Researcher: How does a helical minibinder cover exposed hydrophobic side chains on a target's strands while accommodating the charges beside them? The target is an ATP synthase F1 complex delta/epsilon subunit N-terminal domain-containing protein from the Patescibacteria group.

Target sequence: MSTDKISIEIKNSEAILFSGEAKSLSSINEQGPFDILPFHANFFSIIREKITIVGHDDKKTEISIKDNGIMRAMENKVSIFLGIETIELK

Starting binder: SRREELERIKSLLEEVAEEEEGLRAVAEFAVEVVEDMLKVRDEADFQNILEHLRIIALELKERGKGNPKVQRILSEVEAIARELQ

The two are predicted to dock like this:
């Protein structure tokens, strides 16, 4: 059976806040809560409030979002930049 | 061409990342976004990613007040956005 995992990197201007593999990542966007699982479709989103990462050991890691983050989910990889203050309303 | 415009934006972002330590992390993330735009073939995906690049360019402008390369990056990104409308 193939290994089901996503690669995650979360950073801000000063540091990498998380880097590793996980079973899933969850966050919140303007449409509400959502999950990123292995083999996901391409997904770019503004995220807020928090990120929850479930590791292979079922350990949960939570990262609070003070302002906004931008998430790139593509090719089984999730990259997030936190601390975006400039957001245009649509 | 659209590819030539994106490669120019990428080069400017790479220069900013090397020249402005305070902008490096944001500029490097923006390079990754431009690389995604160079890969995608679906026009809706391209437009969605472009909107995110616009937000990052505005953040660079706020952080890099008066930097002419940042101003040019924003202008080039907006030019692509106008071409799609």
């Amino acid at each position: 059976m193939s290994t089901d995992k996503i690669s995650i990197e979360i950073k801000n201007s000063e540091a990498i806040l998380f880097s590793g593999e996980a079973k899933s990542l969850s966050s919140i966007n303007e449409q509400g809560p959502f999950d990123i699982l292995p083999f996901h479709a391409n997904f770019f989103s503004i995220i807020r409030e928090k990120i929850t990462i479930v590791g292979h050991d079922d350990k949960k890691t939570e990262i609070s979002i003070k302002d906004n983050g931008i998430m790139r989910a593509m090719e089984n990889k999730v990259s997030i930049f936190l601390g975006i203050e400039t957001i245009e309303l649509k | 061409s659209r590819r030539e415009e994106l490669e120019r934006i990428k080069s400017l972002l790479e220069e900013v990342a090397e020249e402005e330590e305070g902008l490096r992390a944001v500029a490097e993330f923006a390079v990754e976004v431009v690389e995604d735009m160079l890969k995608v073939r679906d026009e809706a995906d391209f437009q969605n990613i472009l909107e995110h690049l616009r937000i990052i360019a505005l953040e660079l402008k706020e952080r890099g007040k008066g930097n002419p390369k940042v101003q040019r990056i924003l202008s080039e990104v907006e030019a692509i956005a106008r071409e799609l409308q």

Modeller: The structures and outcomes here are all computed predictions rather than measurements, and it would take experiments to confirm them.

Researcher: Binder A25, in helix 2, rests against target S13. What does A25W do?

Modeller: It ranks worse, so alanine stays. Tryptophan reaches target K11 and I16 as well as S13, but its bulk may be awkward to accommodate.

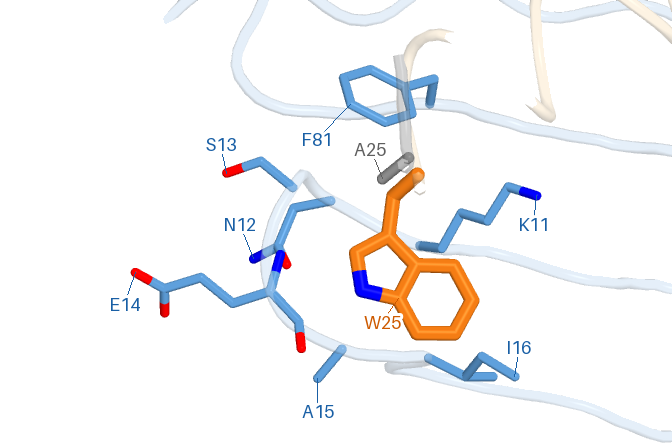
A25W near target K11, S13 and I16, with the old side chain gray, the new one orange and target residues blue. The close-ups each come from a single predicted structure, whose polar contacts are dashed; the discussion ignores those that don't recur across predictions.

Researcher: Binder E51, in helix 3, has no steady target contact. What about E51R?

Modeller: The calculation favors it, making this mutant the best design so far. Arginine only grazes target E88 and L89, so the benefit may come from replacing a negative charge near that glutamate.

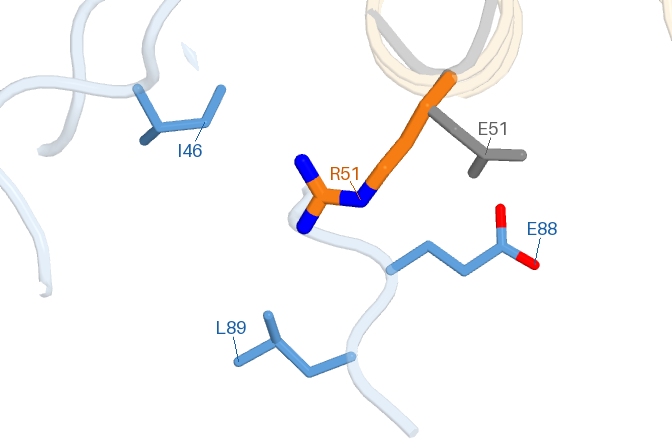
E51R near target E88 and L89.

Researcher: On that background, what about R63E? This helix 3 arginine hydrogen-bonds to target S13 and the backbone of target G83.

Modeller: It ranks about the same and is not kept. Glutamate loses both bonds and just brushes target S13. New contacts elsewhere, including binder A25 with target K11, may compensate.

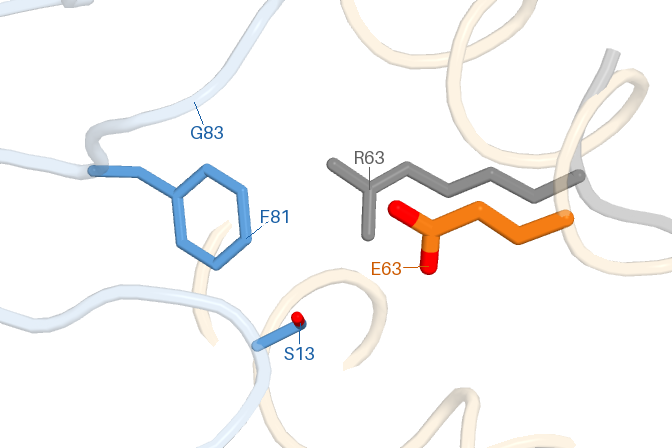
R63E beside target S13 and G83.

Researcher: Binder H52, in helix 3, lies against target F44, S45 and I46. How does H52R fare?

Modeller: The ranking is essentially unchanged, and histidine stays. Arginine contacts target F44 and hydrogen-bonds to its backbone, perhaps an even trade for broader packing.

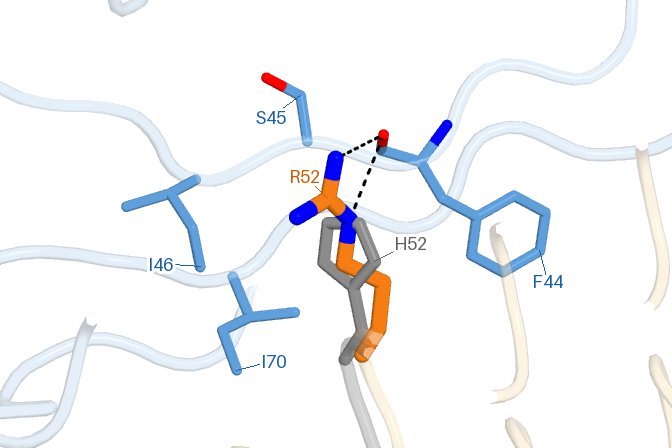
H52R with target F44, S45 and I46.

Researcher: And L58Q, where the helix 3 leucine touches target T86 and E88?

Modeller: It is roughly neutral, so leucine remains. Glutamine retains only target T86, suggesting that the other contact adds little.

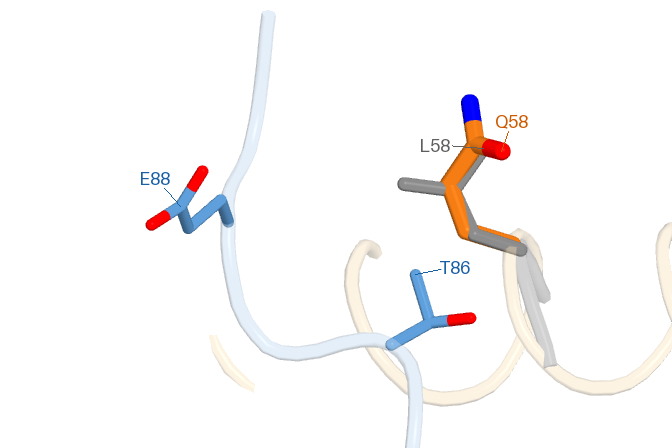
L58Q beside target T86 and E88.

Researcher: Binder E32, in helix 2, forms a salt bridge with target R72 but sits near the like charge of target E9. What happens with E32F?

Modeller: This mutant ranks about level and is set aside. Phenylalanine still leans on target R72. Relief from repulsion may offset the lost salt bridge.

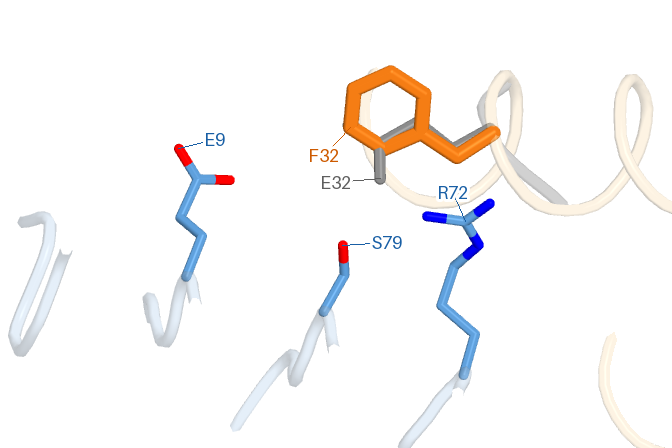
E32F near target E9 and R72.

Researcher: Binder F29, also in helix 2, nestles among target I70, R72, S79, I80 and F81. What about F29H?

Modeller: It ranks far worse, so phenylalanine stays. Histidine keeps only target S79 and F81. A smaller, more polar ring probably covers this largely hydrophobic patch poorly.

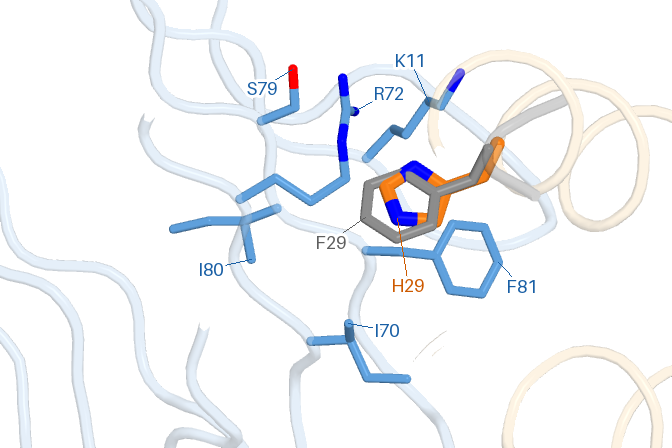
F29H among target I70, R72, S79 and F81.

Researcher: Binder E59, in helix 3, touches target I84 and hydrogen-bonds to the backbone of target E85 and T86. How does E59T compare?

Modeller: It ranks better and joins E51R in the best design so far. Threonine keeps the contact with target I84 without those bonds, while binder A25 gains a backbone hydrogen bond with target K11. A short, neutral side chain may cost less to shield from water than a carboxylate.

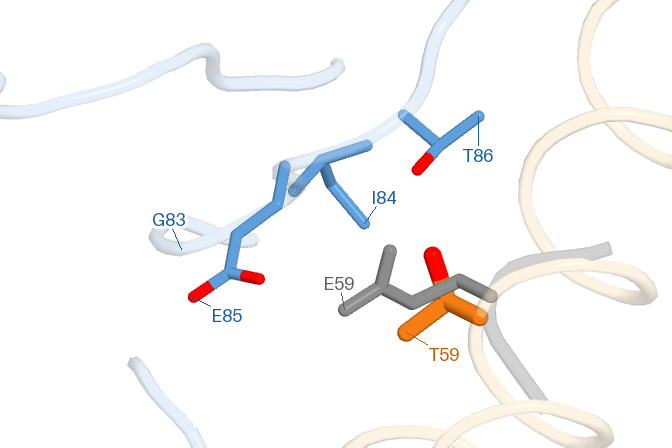
E59T beside target I84, E85 and T86.

Researcher: Binder E32 now hydrogen-bonds to target S79 while pairing with target R72. What does E32D do?

Modeller: The ranking hardly moves, and glutamate stays. Aspartate preserves the salt bridge but loses the hydrogen bond, which therefore seems dispensable.

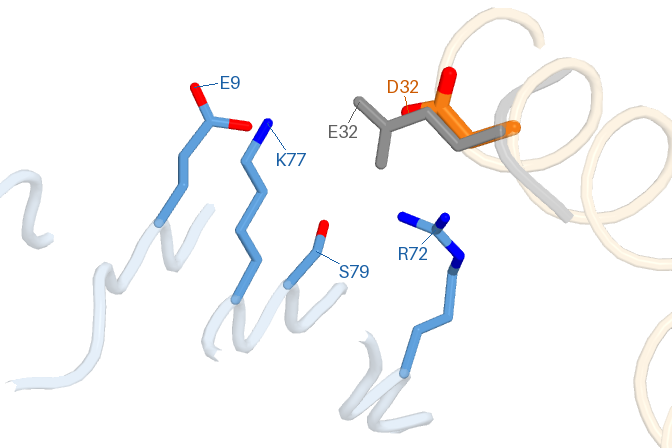
E32D with target E9, R72 and S79.

Researcher: Binder I49, in helix 3, sits against target F44. What about I49R?

Modeller: The calculation strongly disfavors it, so isoleucine remains. Arginine still touches target F44, and binder A25 loses its bond with target K11. Contacts alone hardly explain so large a drop; burying a charge beside the aromatic ring may be costly.

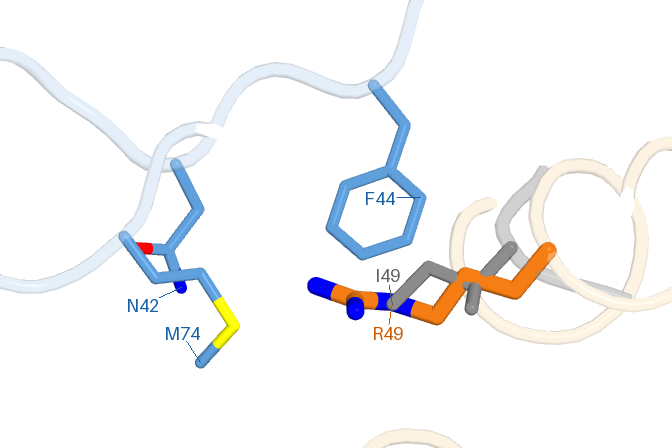
I49R near target N42, F44 and M74.

Researcher: What if E32Y replaces the binder glutamate that engages target R72 and S79?

Modeller: It ranks much the same and is not adopted. Tyrosine rests on target R72 without either polar interaction, again suggesting that this position needs no salt bridge.

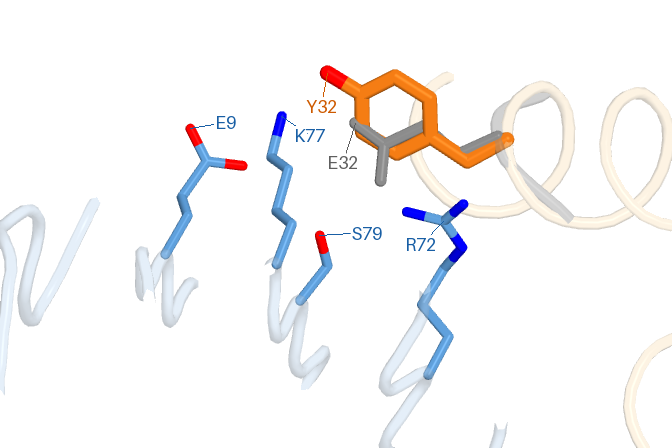
E32Y beside target E9, R72 and S79.

Researcher: Binder D36, in helix 2, also forms a salt bridge with target R72, and touches target F44 and M74. How does D36Y fare?

Modeller: It ranks far worse, leaving aspartate in place. The prediction gives no reliable placement from which to read new contacts. Lost charge pairing, added bulk or both could be responsible.

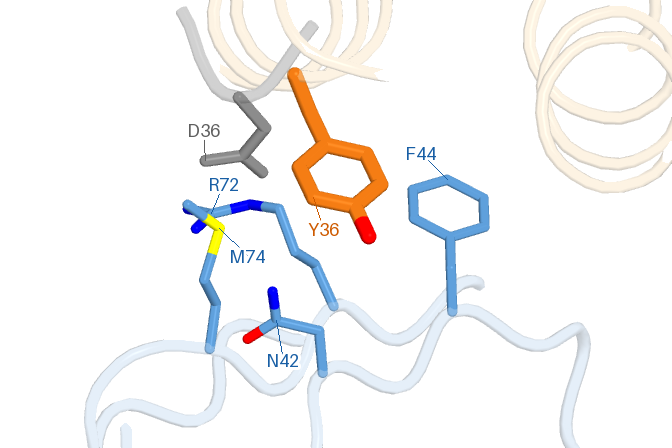
D36Y with target F44, R72 and M74.

Researcher: What about F29I, replacing the binder ring that spans target I70, R72 and S79 through F81?

Modeller: This change is strongly disfavored and is dropped. Isoleucine touches only target K11 and F81, and binder E28 loses a salt bridge with target K11. Hydrophobicity apparently cannot replace the ring's reach and flat shape.

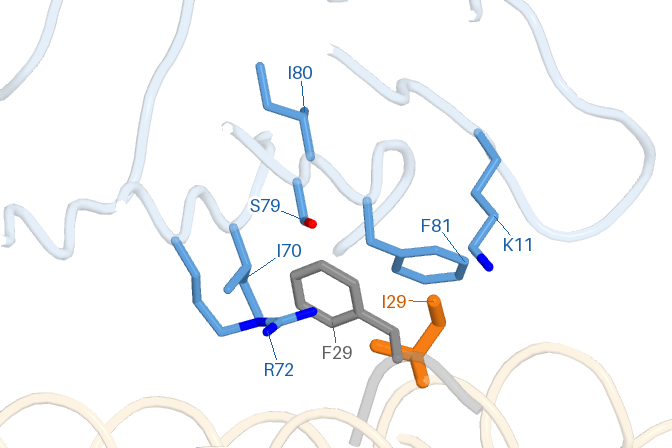
F29I among target K11, I70, R72 and F81.

Researcher: Binder N48, in helix 3, makes only glancing contact with target F44. What does N48E do?

Modeller: It is favored by the calculation and enters the best design so far. Glutamate settles against target F44, as does binder V40. The longer side chain may help cover the ring while leaving its charge in water.

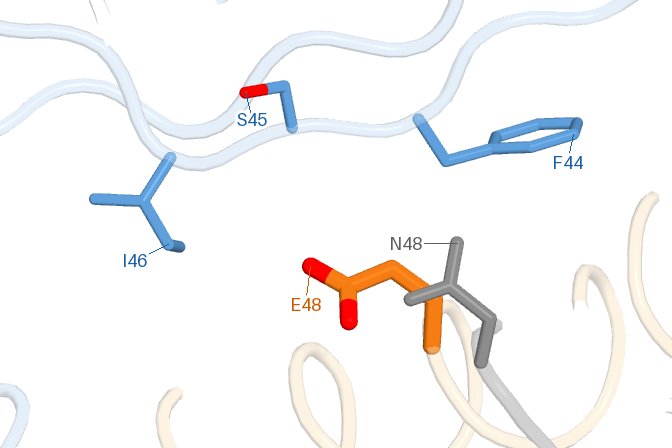
N48E near target F44, S45 and I46.

Researcher: Binder F29 now touches target K11 along with its earlier partners. How does F29R compare?

Modeller: It ranks far worse, so phenylalanine is retained. Arginine contacts target F81 and hydrogen-bonds to the backbone of target S79, while binder E32 loses its pairing with target R72. Lost packing again seems the likely cause, perhaps compounded by nearby positive charges.

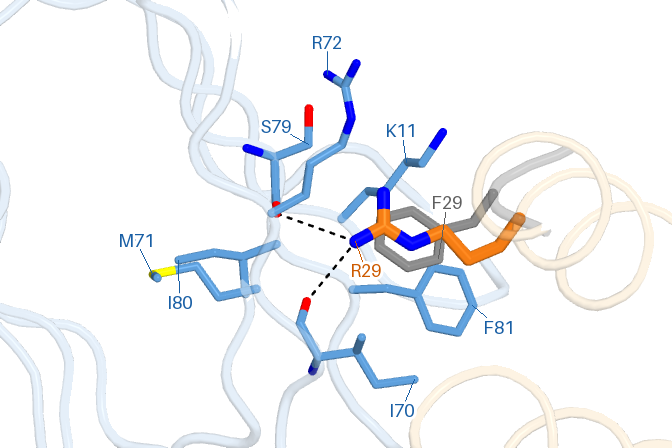
F29R with target K11, R72, S79 and F81.

Researcher: Binder V40, in a loop, touches target F44 and M74. What about V40L?

Modeller: It ranks about equally, and valine stays. Leucine meets the same partners, so its extra carbon appears to add little.

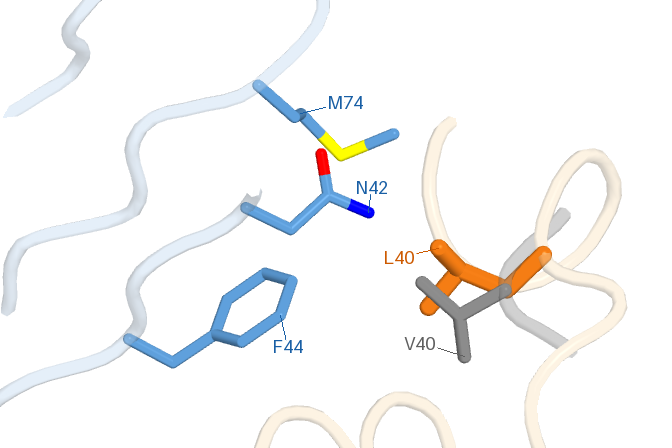
V40L beside target F44 and M74.

Researcher: Which design comes out best overall?

Modeller: The one carrying E51R, E59T and N48E. It ranks far better than the start, and its interface is predicted with confidence.

Final sequence: SRREELERIKSLLEEVAEEEEGLRAVAEFAVEVVEDMLKVRDEADFQEILRHLRIIALTLKERGKGNPKVQRILSEVEAIARELQ

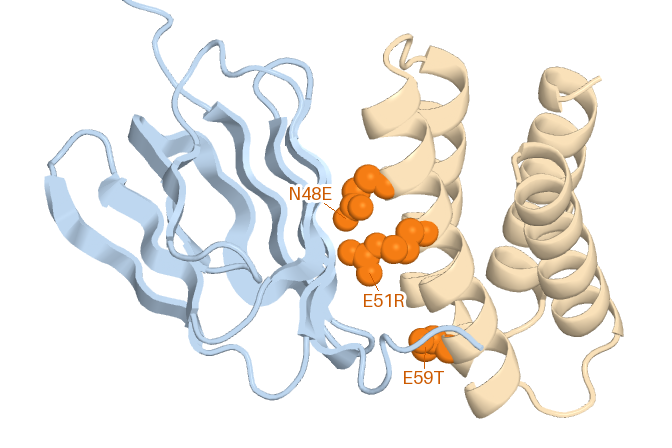
The final complex, with the target pale blue, the binder pale orange and side chains that differ from the start as orange spheres.

Researcher: What does this target want from a binder?

Modeller: The predictions favor phenylalanine at binder position 29, spanning the patch around target I70 and F81; a small acidic residue at binder 36, facing target R72; and a hydrophobic residue at binder 49, against target F44. The last two preferences each rest on a single substitution.

Around those anchors, they favor a binder with glutamate at 48 over target F44, arginine at 51 near target E88, and threonine at 59 against target I84. Binder positions 32, 40, 52, 58 and 63 tolerate the changes tried. To preserve predicted binding, avoid large aromatics at binder 25 and 36, arginine at binder 49, and side chains at binder 29 that give up the phenyl ring's broad packing.